Designing a minibinder against a SelB winged helix protein

The target is a translation elongation factor SelB winged helix type 3 domain-containing protein from a Gammaproteobacteria bacterium, possibly one domain of it: MTGYRRQIIDQIDNFHGSNPSQQGISEPSLSRSVNFSGSHFLFNVLLQSLIDDDQVTRTGTLLHKPEHRTTLSKEEKEFIAKIKPILEKSGNVAPRTRELVEMTGIPLKHLENILRETAKAGSIIRVADNRYYLPGTIMALAEFTEQLAANNTNDEGFSVIQFRDASAIGRNLCIEILEYFDKVGFTRRDGNARYLRTEKENIFGP

The starting design is a 68-residue minibinder: SREELLRRLERQFAIAEEVVRTPSDRRFFEAFKRQARRAFEANGAGADDLDGLAEIFLEALREERARQ

Computed backbone of the complex, before any changes:
Amino acid sequence: MTGYRRQIIDQIDNFHGSNPSQQGISEPSLSRSVNFSGSHFLFNVLLQSLIDDDQVTRTGTLLHKPEHRTTLSKEEKEFIAKIKPILEKSGNVAPRTRELVEMTGIPLKHLENILRETAKAGSIIRVADNRYYLPGTIMALAEFTEQLAANNTNDEGFSVIQFRDASAIGRNLCIEILEYFDKVGFTRRDGNARYLRTEKENIFGP
Amino acid sequence: SREELLRRLERQFAIAEEVVRTPSDRRFFEAFKRQARRAFEANGAGADDLDGLAEIFLEALREERARQ
Repeated sequence: MTGYRRQIIDQIDNFHGSNPSQQGISEPSLSRSVNFSGSHFLFNVLLQSLIDDDQVTRTGTLLHKPEHRTTLSKEEKEFIAKIKPILEKSGNVAPRTRELVEMTGIPLKHLENILRETAKAGSIIRVADNRYYLPGTIMALAEFTEQLAANNTNDEGFSVIQFRDASAIGRNLCIEILEYFDKVGFTRRDGNARYLRTEKENIFGP
Repeated sequence: SREELLRRLERQFAIAEEVVRTPSDRRFFEAFKRQARRAFEANGAGADDLDGLAEIFLEALREERARQ
């Protein structure tokens, strides 16, 4: 009989075989693929044990084998080269997809498709439906978050207002970024406060 | 309450501990407890969500013993 740890590893391997250009599988999809019968809490405990054992790696919300690497097509490489300086200049306030249309001259439908494909490959990060970030920008935002948490009195966490003030980002986008951090397991929310769950390198890579 | 949930978590740990036999088992169990505590903090689990933790540990320990 095959236990859940082995089934998880096998399903990730199967995902890579069928989807070599994608970085990894989401936690809910993985749970369904092994027909896990327990709670989300129990599945997360199993998953974290595999991550600590270096059998599974998390990049953002995506779970994959540690050795799995995606490669970009020529079109995707050219696209990244085109948008990277735009995203670098925009800093912490990534342009909306419609603004990228004007900045790049790429028609909206094509732009949406190539943004999704390059995000699936792990080259950029989809933070919200219309907001994509460079990995380096997310690392910088995560570093702001770690500094903010370190400056507060232990056990008090930090607020959206404190994050906004540190990042100079408008409130609504701050909420989207922090909800993304919650989703990928970098932070947790408890009422009006947020706390770090782990180091930024454990979520976003070295 | 969070206190009641924490007591339930610790009961699951007590059940799981009964199958720990060797120093290697002990190291695996201590790592498992750390991960369970992290997940408990992160997920706002209800009482029924914690049921089965000891069974999941036993399965994982059996797999780990087979790897060694």

The site centers on a helical stretch of the target, where nonpolar F41, L42, V45 and L46 give way to Q48 and the acidic D52 and D53. Target R5, S39 and R197 lie around it. The binder approaches with helices 2 and 3 and the loop between them.

All structures and outcomes here come from computational prediction, not measurement. Each step applies one or more swaps to the incumbent, the best binder so far, and is compared with it.

Step 1 is E64H, in binder helix 3, and it is expected to enhance affinity. The glutamate sits near target D53, like charge against like, while the histidine has no stable partner. Relief of repulsion is the likely benefit, although the binder also shifts, gaining a hydrogen bond from its E55 to the target M1 backbone and losing the contact of its F28 with target R5. H64 is carried forward.

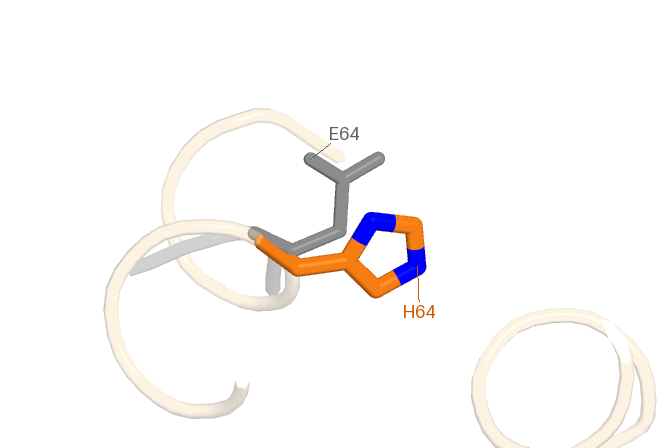
E64H, with the old binder overlaid on the new pose, the old side chain gray and the new one orange; target residues, blue in these close-ups, are too distant to appear. Here and below, any dashes link polar atoms that lie close in one sampled model; the description keeps to bonds found in a majority of the models.

Step 2 makes the helix 3 swap E55K, and predicted binding is much weaker. The glutamate rests against target M1 and accepts a hydrogen bond from its backbone. Lysine cannot accept that bond and finds no lasting contact. Binder I56 and E59 also lose touch with target M1 and T2, respectively, suggesting that this edge of the interface loosens. E55 stays.

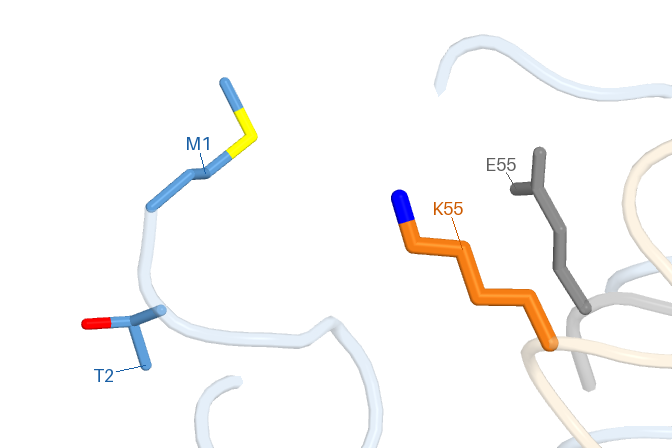
E55K, shown with target M1 and T2.

In step 3, A39S in helix 2 leaves predicted binding about the same. Serine keeps alanine's packing against target F41 and N44 and adds hydrogen bonds to N44 and the F41 backbone. A hydroxyl must shed water to make such bonds, which may cancel their benefit. The incumbent is unchanged.

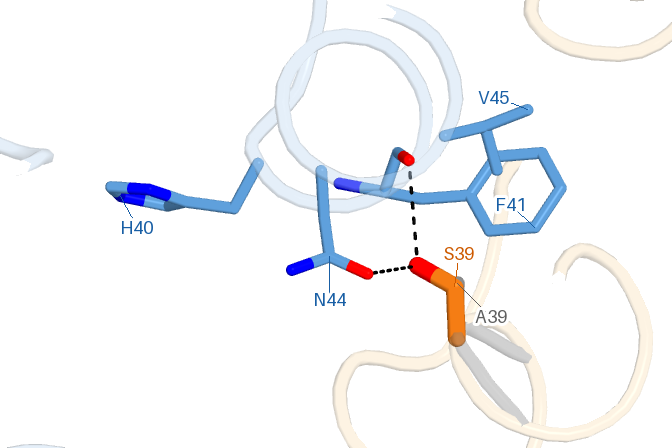
A39S with target H40, F41, N44 and V45, the old binder overlaid on the new pose.

Step 4, A36M in helix 2, is computed to be strongly unfavorable. The alanine only grazes target F41 and V45, which might suggest room to grow. With methionine, however, the complex has no reliable predicted arrangement. The longer side chain may crowd the interface or the binder's own core, and the swap is dropped.

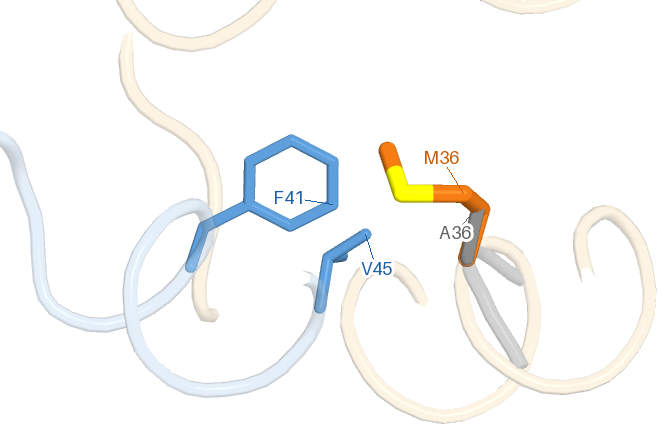
A36M, overlaid on the earlier design's pose, with target F41 and V45.

Step 5 combines Q35R, A39F and E55K, which together are expected to reduce affinity sharply. Binder position 35 trades packing on target Q48 for a salt bridge with D52, and the phenylalanine extends its neighbor's reach at position 39 to target V45 and Q48. The lysine again loses the bond to target M1. Since E55K is very costly alone, it could explain the result, leaving the other two swaps unjudged. None is kept.

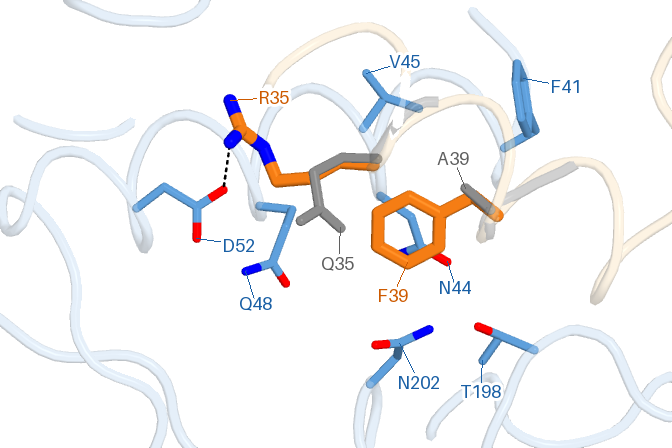
A39F and Q35R with target F41, N44, V45, Q48 and D52, the old binder overlaid on the new pose.

With R67E in step 6, predicted binding is weaker. This arginine, at the end of helix 3, forms a salt bridge with target D53, though it also lies near the positive target R5. Glutamate makes no steady contact, the binder shifts, and its E55 loses the bond to target M1. The salt bridge appears to be worth more than the repulsion costs, and R67 remains.

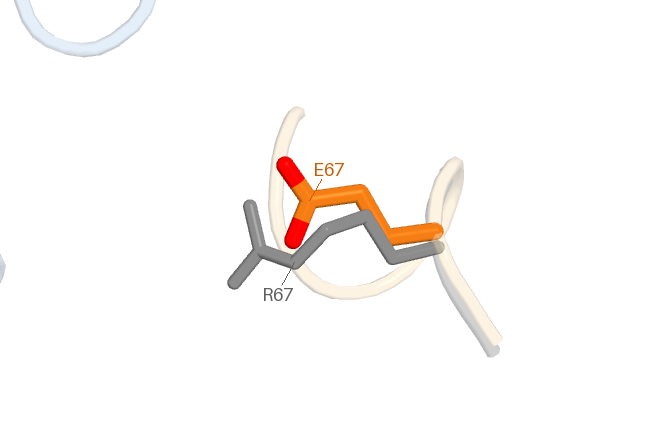
R67E, the old binder overlaid on the new pose, with no target residue near enough to draw.

Step 7 brings Q35M, F40L and E59P, a set computed to be favorable. In helix 2, the glutamine touches only target Q48, whereas the flexible, nonpolar methionine lies across V45, Q48 and S49. Leucine preserves the binder's contact with target F41. In helix 3, proline gives up the glutamate's packing on target T2 and hydrogen bond to the G3 backbone, and only brushes R5. Broader packing by methionine is a plausible source of the gain, but no swap is tested alone. All three enter the incumbent.

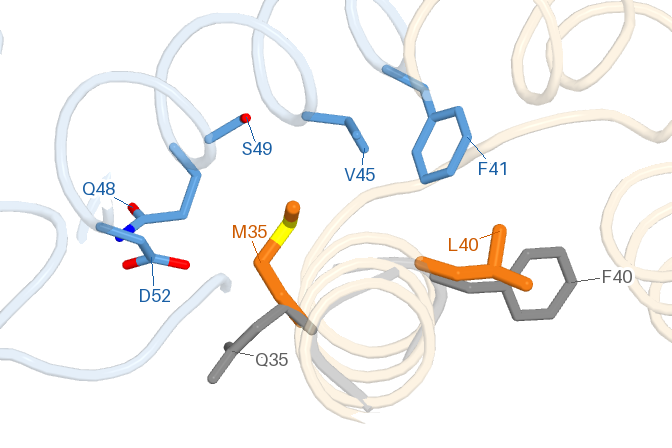
Q35M and F40L with target F41, V45, Q48, S49 and D52, the old binder overlaid on the new pose.

Step 8 shortens a helix 3 side chain with E63D, and the computed effect is neutral. Aspartate retains the salt bridge with target R5, the hydrogen bond to Q55 and the uneasy proximity to D53, losing only some packing on R5. The acidic group seems to matter more than its reach. The incumbent keeps E63.

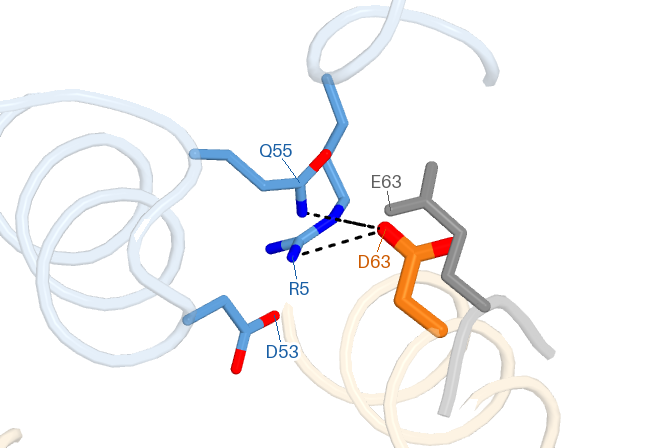
E63D, shown with target R5, D53 and Q55.

A60D, step 9, is expected to reduce affinity greatly. This helix 3 alanine makes only glancing contact with target R5 and S49. Aspartate might seem a natural partner for the arginine, yet no dependable complex is predicted. Perhaps the space is too tight or too shielded from water for a charge. Alanine is retained.

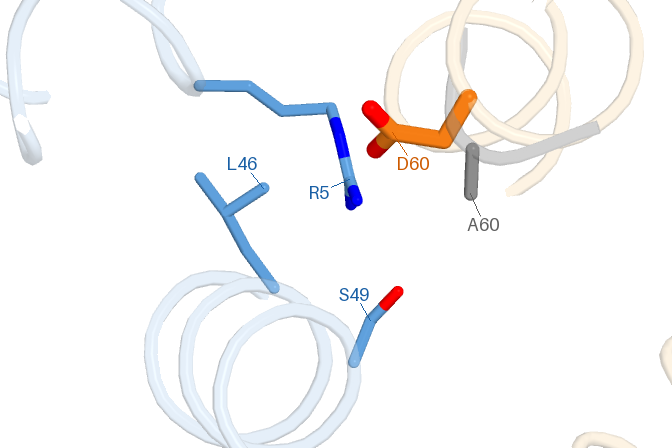
A60D, overlaid on the earlier design's pose, with target R5, L46 and S49.

Step 10 alters the binder loop with D49T, and predicted binding is far weaker. The aspartate nestles against target S39, with a hydrogen bond involving backbone. With threonine, the binder's placement becomes uncertain. Aspartate often stabilizes turns and helix starts, so a branched replacement may disturb the local shape. The swap is discarded.

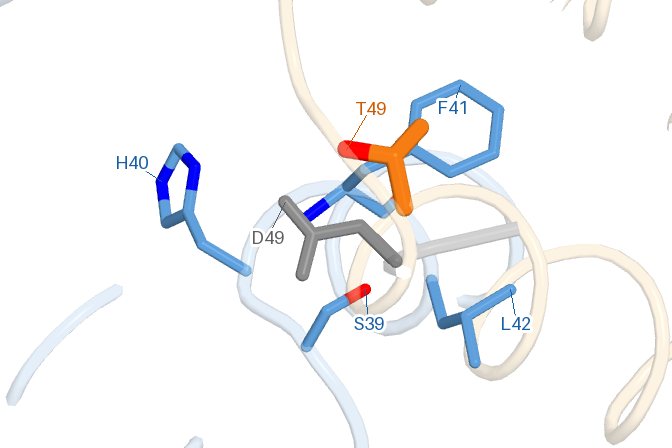
D49T, overlaid on the earlier design's pose, with target S39, H40, F41 and L42.

Step 11 joins F28V, A42S and N43D, all in helix 2, and the result is computed to be highly unfavorable. In the incumbent, F28 skims target D53, A42 lies against target R197 and T198, and N43 hydrogen bonds to R197. The variant cannot be placed with confidence, even though it offers that arginine an acid. The contacts do not single out a cause, and the incumbent stands.

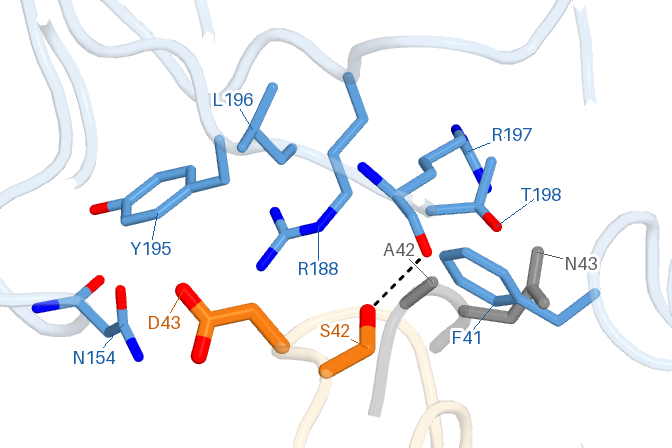
A42S and N43D, with target residues including F41, R188, R197 and T198.

In step 12, F32I, M35Q and L40D are expected to reduce affinity severely. The three original helix 2 residues cover target F41, V45, Q48 and S49. The swaps remove an aromatic ring, restore a polar amide and put a charge beside target F41, and no reliable complex emerges. A poorer match to the nonpolar surface is likely, though the blame cannot be apportioned. All are rejected.

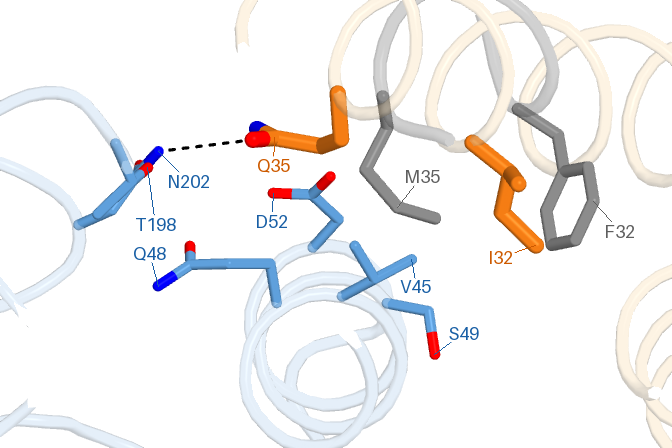
M35Q and F32I, with target residues including V45, Q48, S49 and D52.

Step 13 tries N43M, L50Y and P59I, and predicted binding is much weaker. Binder position 43 exchanges its hydrogen bond to target R197 for packing on H40 and F41. Tyrosine in the loop touches target F41 as leucine does, and isoleucine reaches target M1, T2 and R5. Meanwhile binder L53 loses target F41. The added bulk may displace better packing, but the swaps cannot be separated, and none survives.

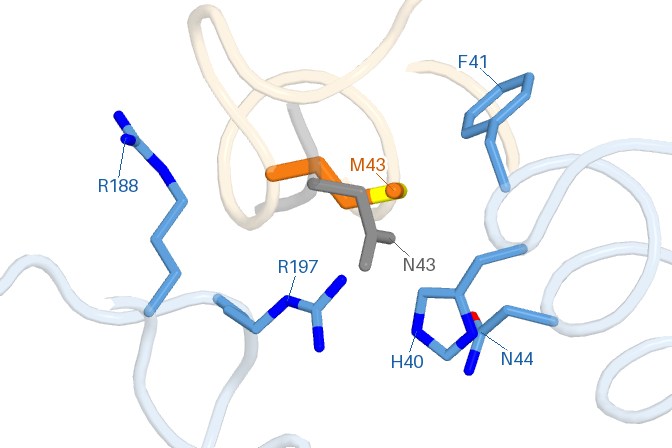
N43M, with target residues including H40, F41 and R197.

Step 14 is A39V, which is computed to be favorable. In this incumbent the alanine touches only target F41, while valine reaches F41, N44 and V45. The gain comes despite lost contacts, including the bond from binder N43 to target R197. Set beside the neutral serine, this suggests that a little more nonpolar volume serves better here than hydrogen bonds. V39 joins the incumbent.

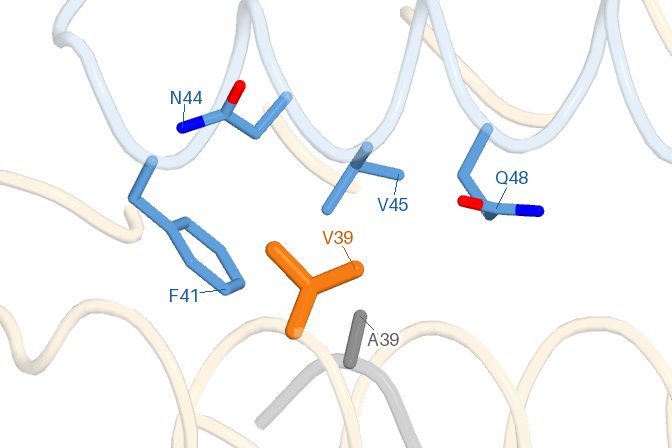
A39V, shown with target F41, N44, V45 and Q48.

For A42E in step 15, predicted affinity is essentially unchanged. The alanine touches target R197, but glutamate forms neither a salt bridge nor any other persistent contact. This peripheral position apparently contributes little. A42 is left in place.

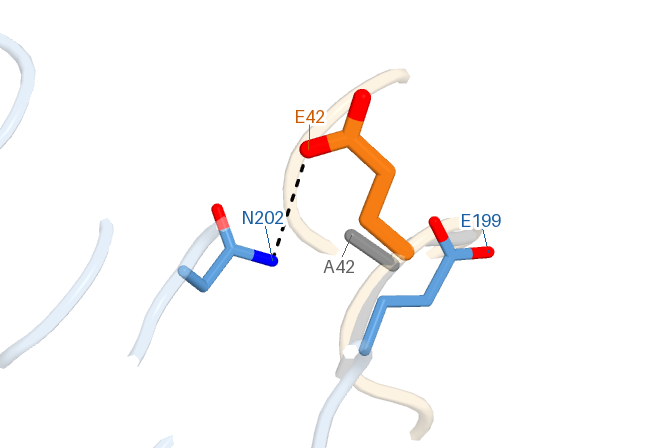
A42E with target E199 and N202, the old binder overlaid on the new pose.

Step 16, F32Y, is expected to reduce affinity by a wide margin. The binder's phenylalanine sits on target V45, and adding one hydroxyl leaves no trustworthy pose. That group may lack room or a hydrogen-bonding partner in these nonpolar surroundings. Phenylalanine stays.

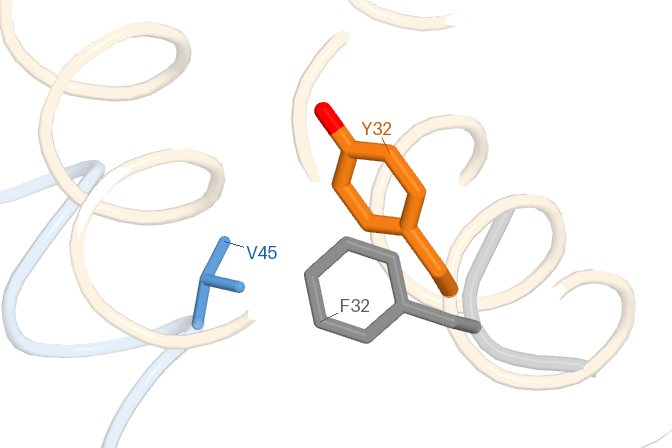
F32Y, overlaid on the earlier design's pose, with target V45.

Step 17 combines A36L, E55D and R67N, and predicted binding is far weaker. Leucine presses on target F41 and V45, which alanine only grazes, but binder L53 loses both. Aspartate packs on target M1, by now scarcely touched by the glutamate, and asparagine forfeits the salt bridge with target D53. Crowding at binder position 36 and the lost bridge would both fit earlier steps, though neither is isolated here. The set is dropped.

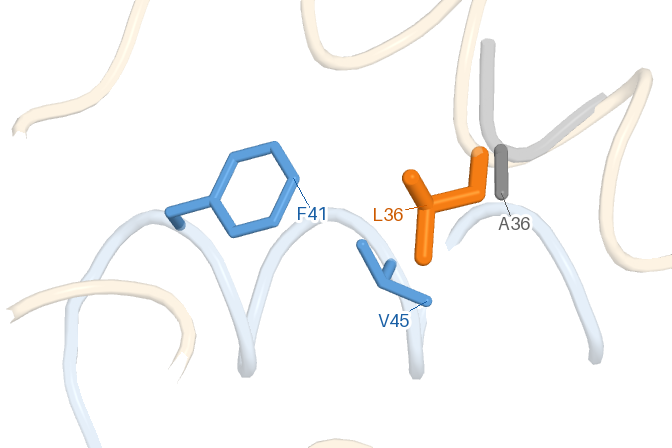
A36L, shown with target F41 and V45.

The best design is therefore the incumbent from step 14, carrying Q35M, A39V, F40L, E59P and E64H. Its interface is confidently modelled, and its predicted binding is much stronger than at the start.

Its sequence is: SREELLRRLERQFAIAEEVVRTPSDRRFFEAFKRMARRVLEANGAGADDLDGLAEIFLPALREHRARQ

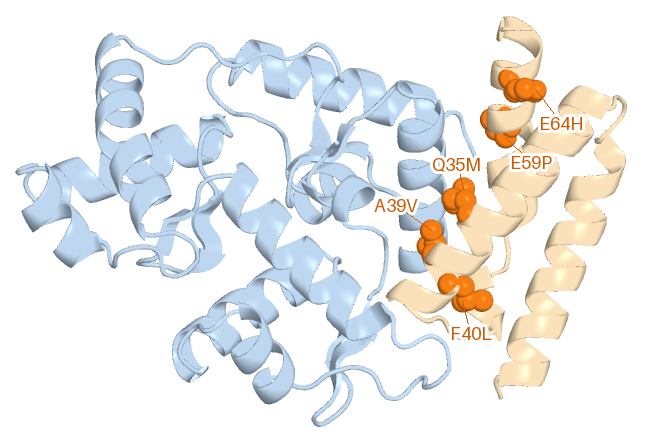
The whole final complex, with the target pale blue, the binder pale orange and side chains that differ from the start as orange spheres.

The predictions favor a closely fitted nonpolar cover for target F41, L42, V45 and L46, supplied by binder F32, M35, V39, L40, A45, L50, L53 and I56. The best-supported choices are phenylalanine at 32 and a compact hydrophobic residue at 39, with alanine kept at 36 and 60. Around this cover, they favor binder D49 against target S39, an acid of either length at 63 for target R5 and Q55, and binder R67 for target D53.

On the binder, the predictions argue against acids at 60, 64 and 67, lysine at 55, threonine at 49, a hydroxyl on the ring at 32 and bulk at 36. Added contacts appear most useful when they leave the existing packing on target F41 and V45 intact.